Scientist: The target is Na(+)-translocating NADH-quinone reductase subunit F from Capnocytophaga.

Target sequence: MNIVGEALQELGWEFLLVNSDRKKNPQFVCIDPKGQKSFIIVRPILQGDDPDVYDPVLMEAVHRKAQEHKGDAYWAGVGLYDVANPLTPLEHGKSYQVDFRGLLKIE

Starting minibinder: HERLLPRKVVFGFPEEDSLEEIIRLLAPAAQRTFEENPDLSVENVKVRLPDKNGRQTEDEDALRIFRAAAARAGVPAQLRAGILASLQ

Modelled complex:
């Protein structure tokens, strides 16, 4: 539960499910005060790649699942970089930058 | 695509770095970040350092250091005014 989880709390959403395992989908299921559900996929995005580019097959499946629950699906790509050398692989113990670009709603 | 939530950036320093080293690393990183993301608000940037127990926590003093370093590194003028105001 890091930058994305903290940001989701700003929306006033309640967490129904939280998965830290990237092998599971979704990472978050949230509900607003009106009962609207949101299914959020979170993926780390390494240097050189665009955090807004997602797997369309995966997100179409997530979107269909969300619609079965009358909810929405979102993609949250999170950039993760070395602070000094953003194009080099990040190593344990080094200073880092996390770049969250918000939630992309899947239509 | 519709987008929710503003952009947020976190700089983390998992090792115990000197103030000089933190400033040295943060200044160019801050400049690159704001230049690449002109819509990023300073309020959406966090700096995390290990506390006395080694846990990564937000650090307000480090954030002040980041803001001061960004101002001295010559960030765009519109951001400089906001940064200087935040240091008071």
């Amino acid at each position: 539960m890091n930058i994305v989880g903290e940001a989701l709390q700003e929306l006033g959403w309640e967490f129904l499910l939280v998965n830290s395992d990237r092998k599971k989908n979704p990472q978050f299921v949230c509900i607003d005060p009106k009962g609207q559900k949101s299914f959020i996929i979170v993926r780390p995005i390494l240097q050189g790649d665009d955090p807004d580019v997602y797997d369309p097959v995966l997100m179409e499946a997530v979107h269909r699942k969300a619609q079965e629950h009358k909810g929405d699906a979102y993609w949250a790509g999170v950039g993760l970089y070395d602070v000094a050398n953003p194009l080099t692989p990040l190593e344990h113990g080094k200073s880092y930058q996390v770049d969250f670009r918000g939630l992309l709603k899947i239509e | 695509h519709e987008r929710l939530l503003p952009r947020k950036v976190v700089f983390g320093f998992p090792e115990e770095d000197s103030l000089e080293e933190i400033i040295r690393l943060l200044a160019p990183a801050a400049q690159r970040t704001f230049e690449e993301n002109p819509d990023l608000s300073v309020e959406n940037v966090k700096v995390r350092l290990p506390d006395k127990n080694g846990r990564q926590t937000e650090d307000e003093d480090a954030l002040r250091i980041f803001r001061a370093a960004a101002a001295r590194a010559g960030v765009p003028a519109q951001l400089r005014a906001g940064i200087l105001a935040s240091l008071q």

Colleague: Every structure here, and every gain, loss or tie, is computed rather than measured.

Scientist: I'm worried L5F/F11H in the binder might wreck binding. Should I be?

Colleague: Yes, binding is predicted to worsen sharply. Loop residue L5 nestles among the target's A7, L8, L11, F100 and L103, while F11, on the first strand, rests against target Q97. The variant has no reliable placement. Phenylalanine may crowd that hydrophobic patch, but either mutation could be responsible.

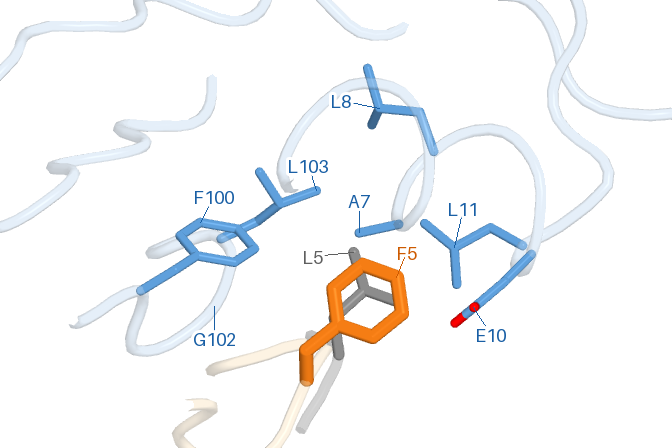
L5F near target A7, L11, F100 and L103, with the old side chain gray, the new one orange and target residues blue. Each close-up shows one of several predicted models, with close polar atoms joined by dashes; the description keeps to bonds found in a majority of the models.

Scientist: Tell me plainly whether R3Q/R7F helps or harms binding.

Colleague: It harms predicted binding badly. These loop arginines form salt bridges, R3 with target D52 and R7 with target D99. Neither replacement is charged, which may be why no convincing complex emerges.

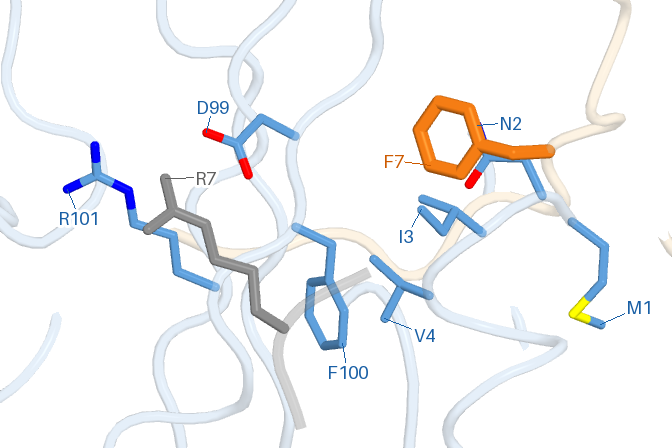
R7F overlaid on the earlier pose, near target D99, F100 and R101.

Scientist: R3Q/L5F/F13L: good idea or bad idea?

Colleague: Bad idea; modelled binding drops steeply, and the docking is uncertain. This removes the charge facing target D52, enlarges residue 5 and replaces the ring lying against target S95. Their effects can't be separated.

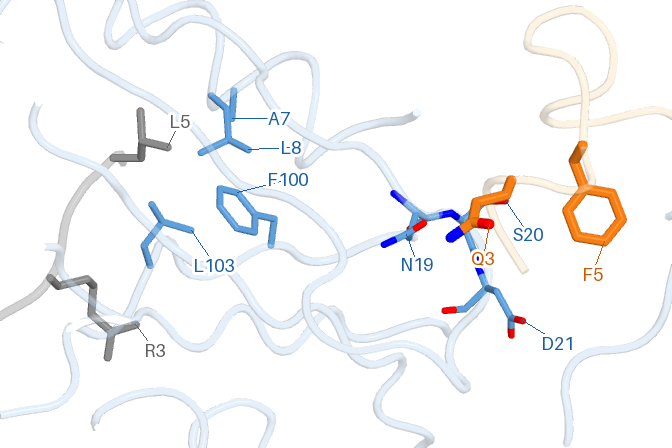
L5F and R3Q overlaid on the earlier pose, with target A7, L8, F100 and L103.

Scientist: Tell me whether F13P alone affects binding.

Colleague: It seems to: predicted binding is far weaker, with no dependable pose. Beside F13, binder G12 hydrogen-bonds to the backbone of target Y96. Proline restricts the backbone and lacks an amide hydrogen, so it probably distorts this strand.

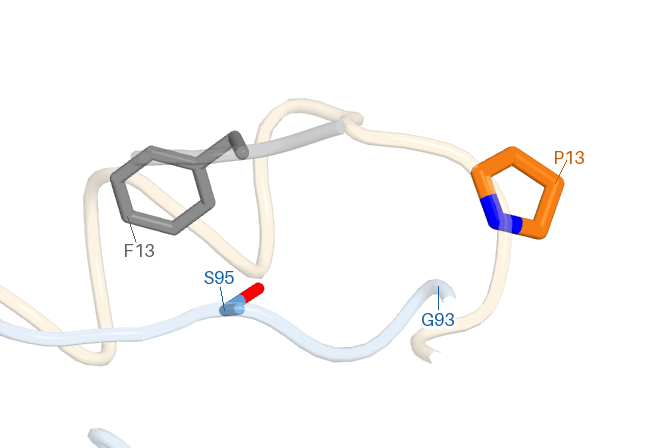
F13P overlaid on the earlier pose, near target G93 and S95.

Scientist: Should I worry about E2D/F13Y/L25W?

Colleague: Yes, binding is expected to be much worse. Binder E2 forms a salt bridge with target K105, F13 meets target S95, and helix residue L25 touches target A84. A shorter acid or bulkier rings might fit poorly, but the complex is too uncertain to tell.

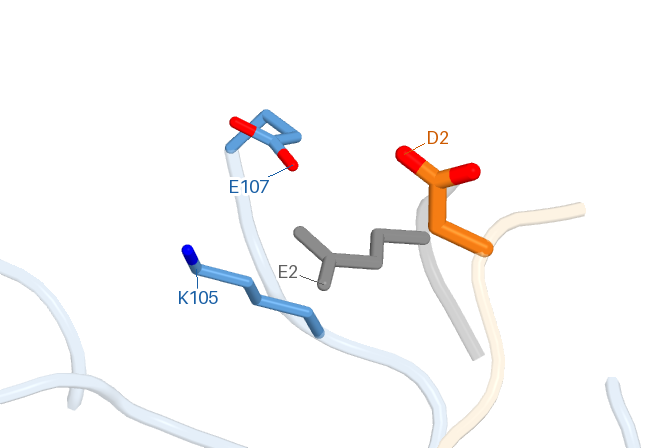
E2D beside target K105 and E107.

Scientist: Does V10Y/F13L help or harm?

Colleague: It harms predicted binding. Y10 keeps the backbone bond to target V98 and adds packing there, but L13 only grazes target S95. Binder K8 also loses its packing against target I3 and A7, perhaps displaced by the tyrosine.

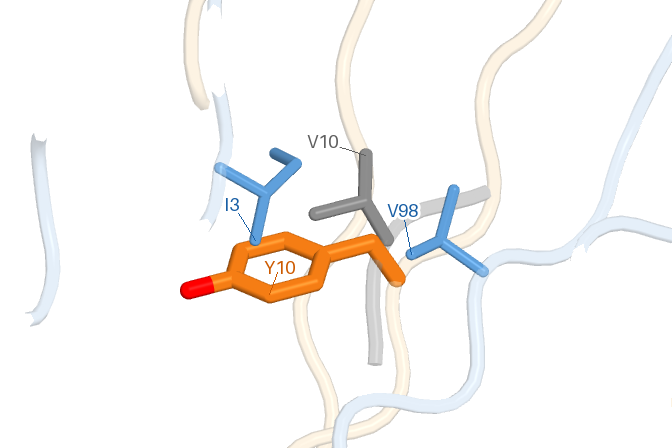
V10Y beside target I3 and V98.

Scientist: Is L5A/P6S/G12V a good idea or a bad one?

Colleague: Good; computed affinity rises, and this replaces the starting design as the template. V12 keeps the backbone bond to target Y96 and adds side-chain packing against it. A5 retains target F100 from leucine's wider contacts, residue 6 stays peripheral, and binder T33 loses its hydrogen bond to target Q97. Valine suits a strand better than glycine, a plausible explanation, though it isn't tested alone.

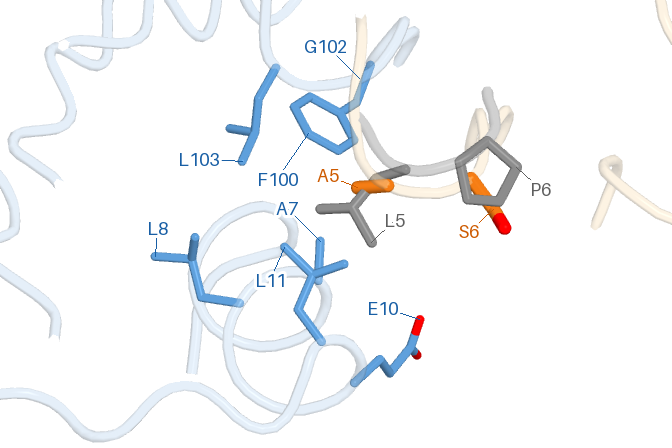
L5A and P6S near target L11, F100, G102 and L103.

Scientist: Does R3M/R7K/V10L change how it binds?

Colleague: Apparently: modelled binding weakens greatly, leaving no trustworthy arrangement. Methionine can't replace R3's salt bridge to target D52. Lysine keeps the charge facing target D99 with less reach, and leucine may suit the strand pairing with target V98 less well.

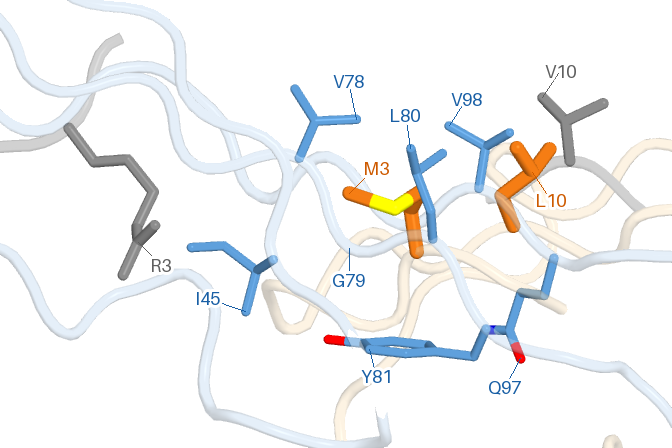
R3M and V10L overlaid on the earlier pose, with target residues including Q97 and V98.

Scientist: I'm worried L4E might wreck binding. Should I be?

Colleague: No, it's predicted to enhance it, and it joins the template. Like leucine, this loop glutamate lies against target W13, Y74 and L103 and bonds to L103's backbone. Its methylenes may preserve the packing while its charge reaches water. Binder R3 loses contact with target G102, and the contacts don't explain the gain.

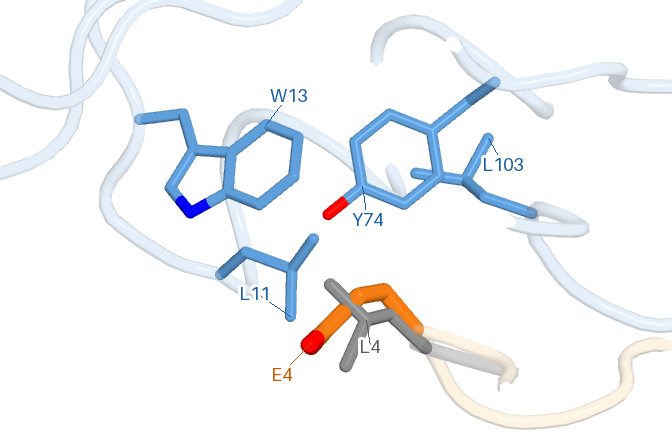
L4E among target L11, W13, Y74 and L103.

Scientist: Plainly, does E2G/A29S help or harm?

Colleague: It harms predicted binding severely. S29, on the helix, gains a hydrogen bond to target V83's backbone. G2 keeps its backbone bond to target K105 but loses the packing there. Glycine may loosen the loop, though serine could contribute to the loss.

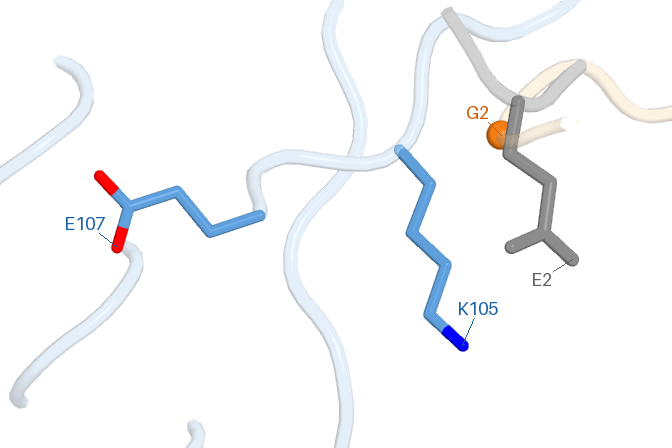
E2G beside target K105 and E107.

Scientist: E2M/A5P/F13Y: good idea or bad?

Colleague: Bad; expected binding falls a long way, without a settled pose. Methionine removes the acid beside target K105, proline constrains the loop at target L11 and F100, and tyrosine adds a hydroxyl near target S95. Any of these could matter.

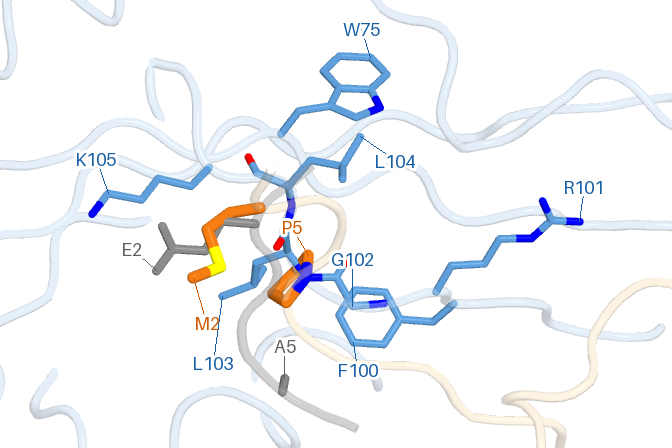
A5P and E2M overlaid on the earlier pose, with target F100, L103 and K105.

Scientist: Tell me whether S6P affects binding.

Colleague: It doesn't appear to in the predictions, so the template keeps serine. Both residues only brush target F100 and G102. That suggests the earlier gain owed more to L5A, G12V or both than to P6S.

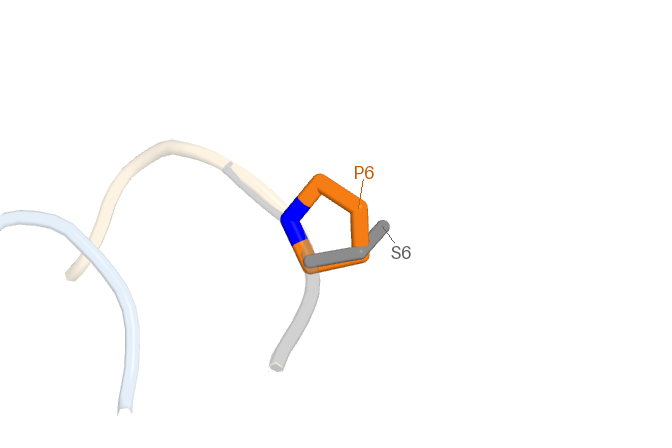
S6P, with no target residue near enough to draw.

Scientist: Is V9L/P14D cause for worry?

Colleague: Yes, predicted binding is far poorer, and the binder's placement is unclear. On the first strand, V9 contacts target Q97 and P14 contacts target G93, K94 and Y96. Losing valine's strand preference, or trading a rigid ring for a charge, might unsettle that stretch.

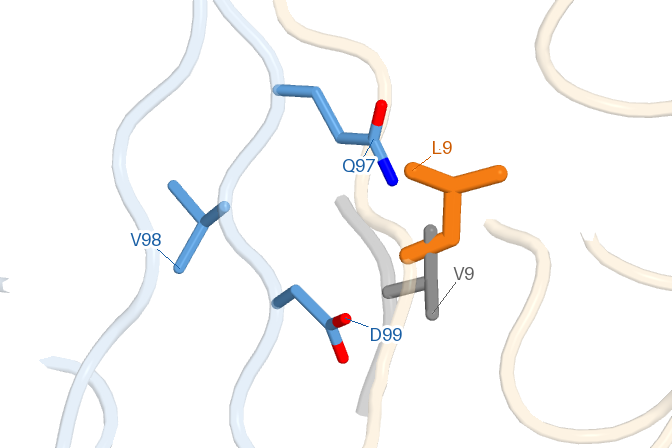
V9L overlaid on the earlier pose, near target Q97, V98 and D99.

Scientist: Does V12I/R48K help or harm?

Colleague: Neither, really, by the computed estimate, so the template stays. I12 preserves the backbone bond and packing with target Y96. K48, on the second strand, loses arginine's salt bridge to target E6. That bridge seems dispensable, unless isoleucine compensates.

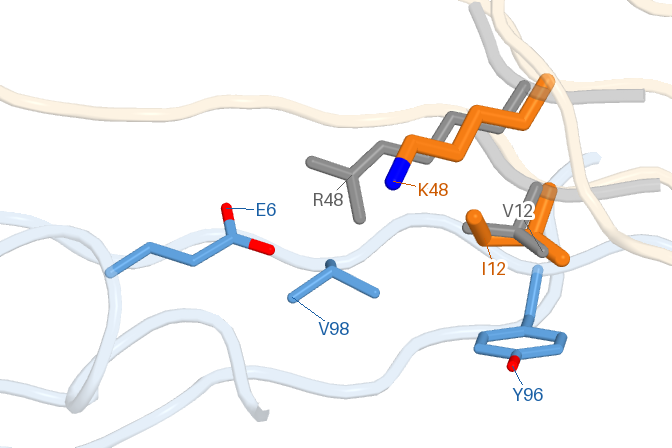
V12I and R48K with target E6, Y96 and V98.

Scientist: And R7D, good idea or bad?

Colleague: Bad; predicted binding drops sharply, with no credible docking. R7 pairs with target D99 and lies against target R101 despite their like charges. Aspartate might seem to suit R101, but it is short and probably repels D99.

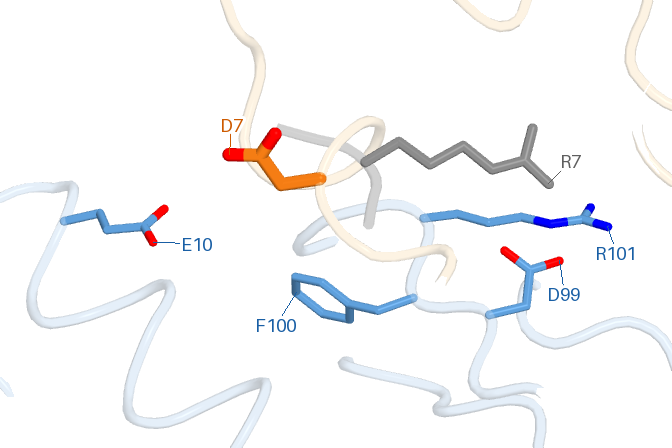
R7D overlaid on the earlier pose, near target D99, F100 and R101.

Scientist: Does A5V/K8Y make a difference?

Colleague: It seems to: modelled binding is much weaker. V5 adds contacts with target A7, G102 and L103. Y8 trades lysine's salt bridge with target E10 for a hydrogen bond and stops packing against target A7 and F100. Binder E2 also loses its hold on target K105, and E4 on target W13, so the added bulk may shift the loop.

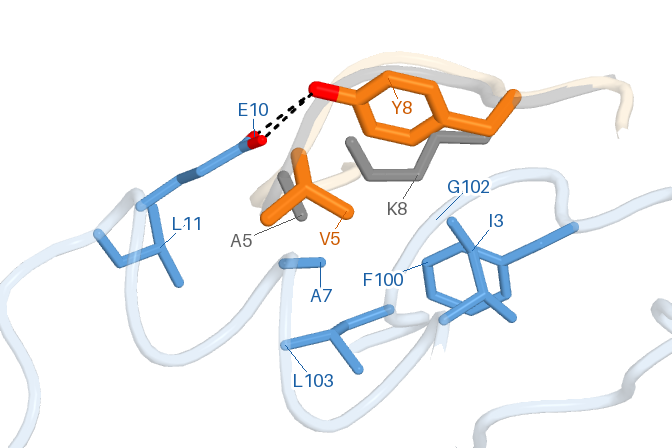
K8Y and A5V near target I3, A7, E10, L11 and F100.

Scientist: Should I fear for binding with R7Q/E15I?

Colleague: Yes, it's predicted to suffer heavily, and no clear complex results. Glutamine removes the charge facing target D99, and isoleucine replaces a loop acid beside target G93. I suspect the lost bridge, though I15 may contribute.

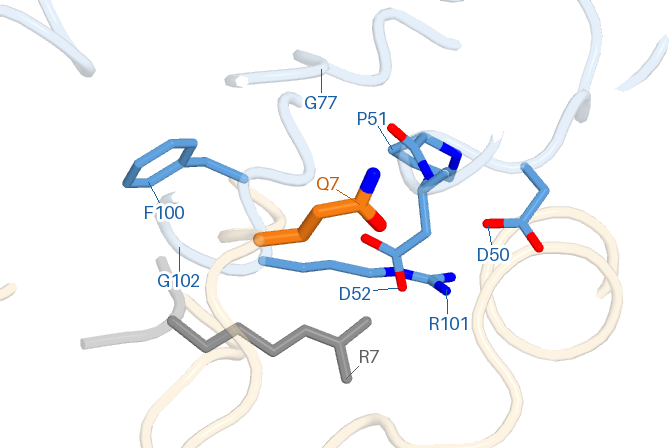
R7Q overlaid on the earlier pose, with target D52, F100 and R101.

Scientist: Tell me whether K46R/P50I helps or harms.

Colleague: It helps predicted binding and becomes the template. Both sit on the second strand: residue 46 makes no lasting target contact before or after, and I50 only just reaches target Y96. Elsewhere, binder V10 gains packing against target V98, T33 regains target Q97, F11 loses target V83, and P14 exchanges target G93 and Y96 for S95. Removing proline may regularize the sheet, but neither mutation is tested alone.

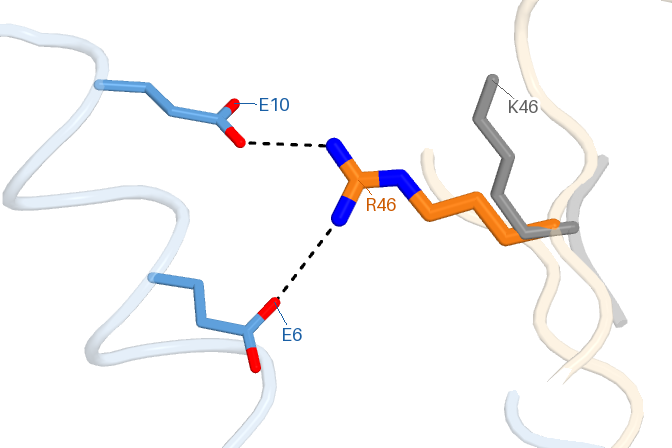
K46R with target E6 and E10.

Scientist: S6N/V10T/R48I: good idea or bad?

Colleague: Bad; computed binding is far worse, with the pose unresolved. Threonine puts a hydroxyl where valine meets target V98, and isoleucine can't bridge to target E6. Positions 6 and 48 tolerated other mutations, which points tentatively to V10T.

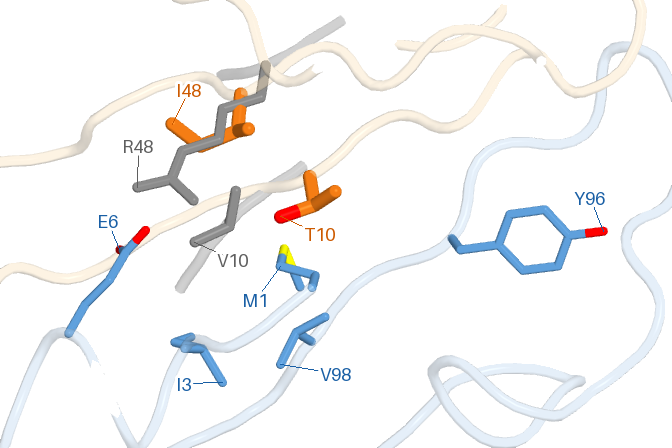
V10T and R48I near target I3, E6, Y96 and V98.

Scientist: Which design comes out best overall?

Colleague: The one carrying L4E/L5A/P6S/G12V/K46R/P50I. It is predicted to bind far better than the start, with a confidently modelled interface.

Its sequence: HEREASRKVVFVFPEEDSLEEIIRLLAPAAQRTFEENPDLSVENVRVRLIDKNGRQTEDEDALRIFRAAAARAGVPAQLRAGILASLQ

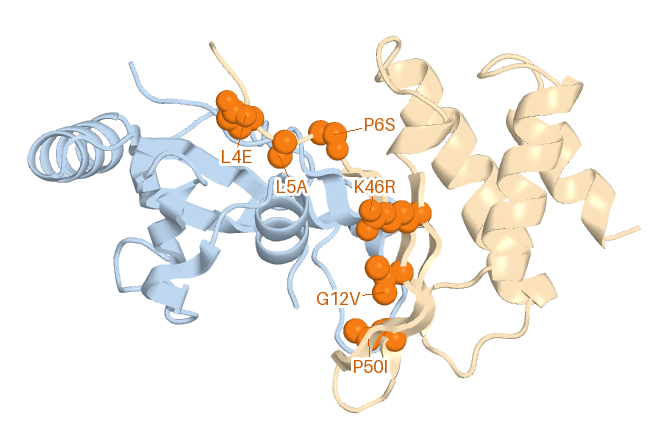
The final complex, with the target pale blue, the binder pale orange and side chains differing from the start as orange spheres.

Scientist: So what does this target want from a binder?

Colleague: The predictions favor an extended segment whose backbone pairs with the target: binder positions 2, 4, 8, 10 and 12 with target K105, L103, F100, V98 and Y96, respectively. They favor complementary charges along it, with binder E2, R3, R7 and K8 facing target K105, D52, D99 and E10. Of those four, only R7 is mutated alone.

For packing, they favor glutamate over leucine at binder position 4, a small alanine at 5, valine at 9 and 10, valine or isoleucine at 12, and keeping F13 and P14. R46 with I50 is preferred on the neighboring strand, while position 6 accepts serine or proline. Most of these preferences come from combined mutations.

They argue most directly against an acid at 7 or proline at 13, and more tentatively against large rings at 5, 8 or 10 and against stripping the loop's charges. An extra contact in one place can come with losses elsewhere, so judge the whole paired segment.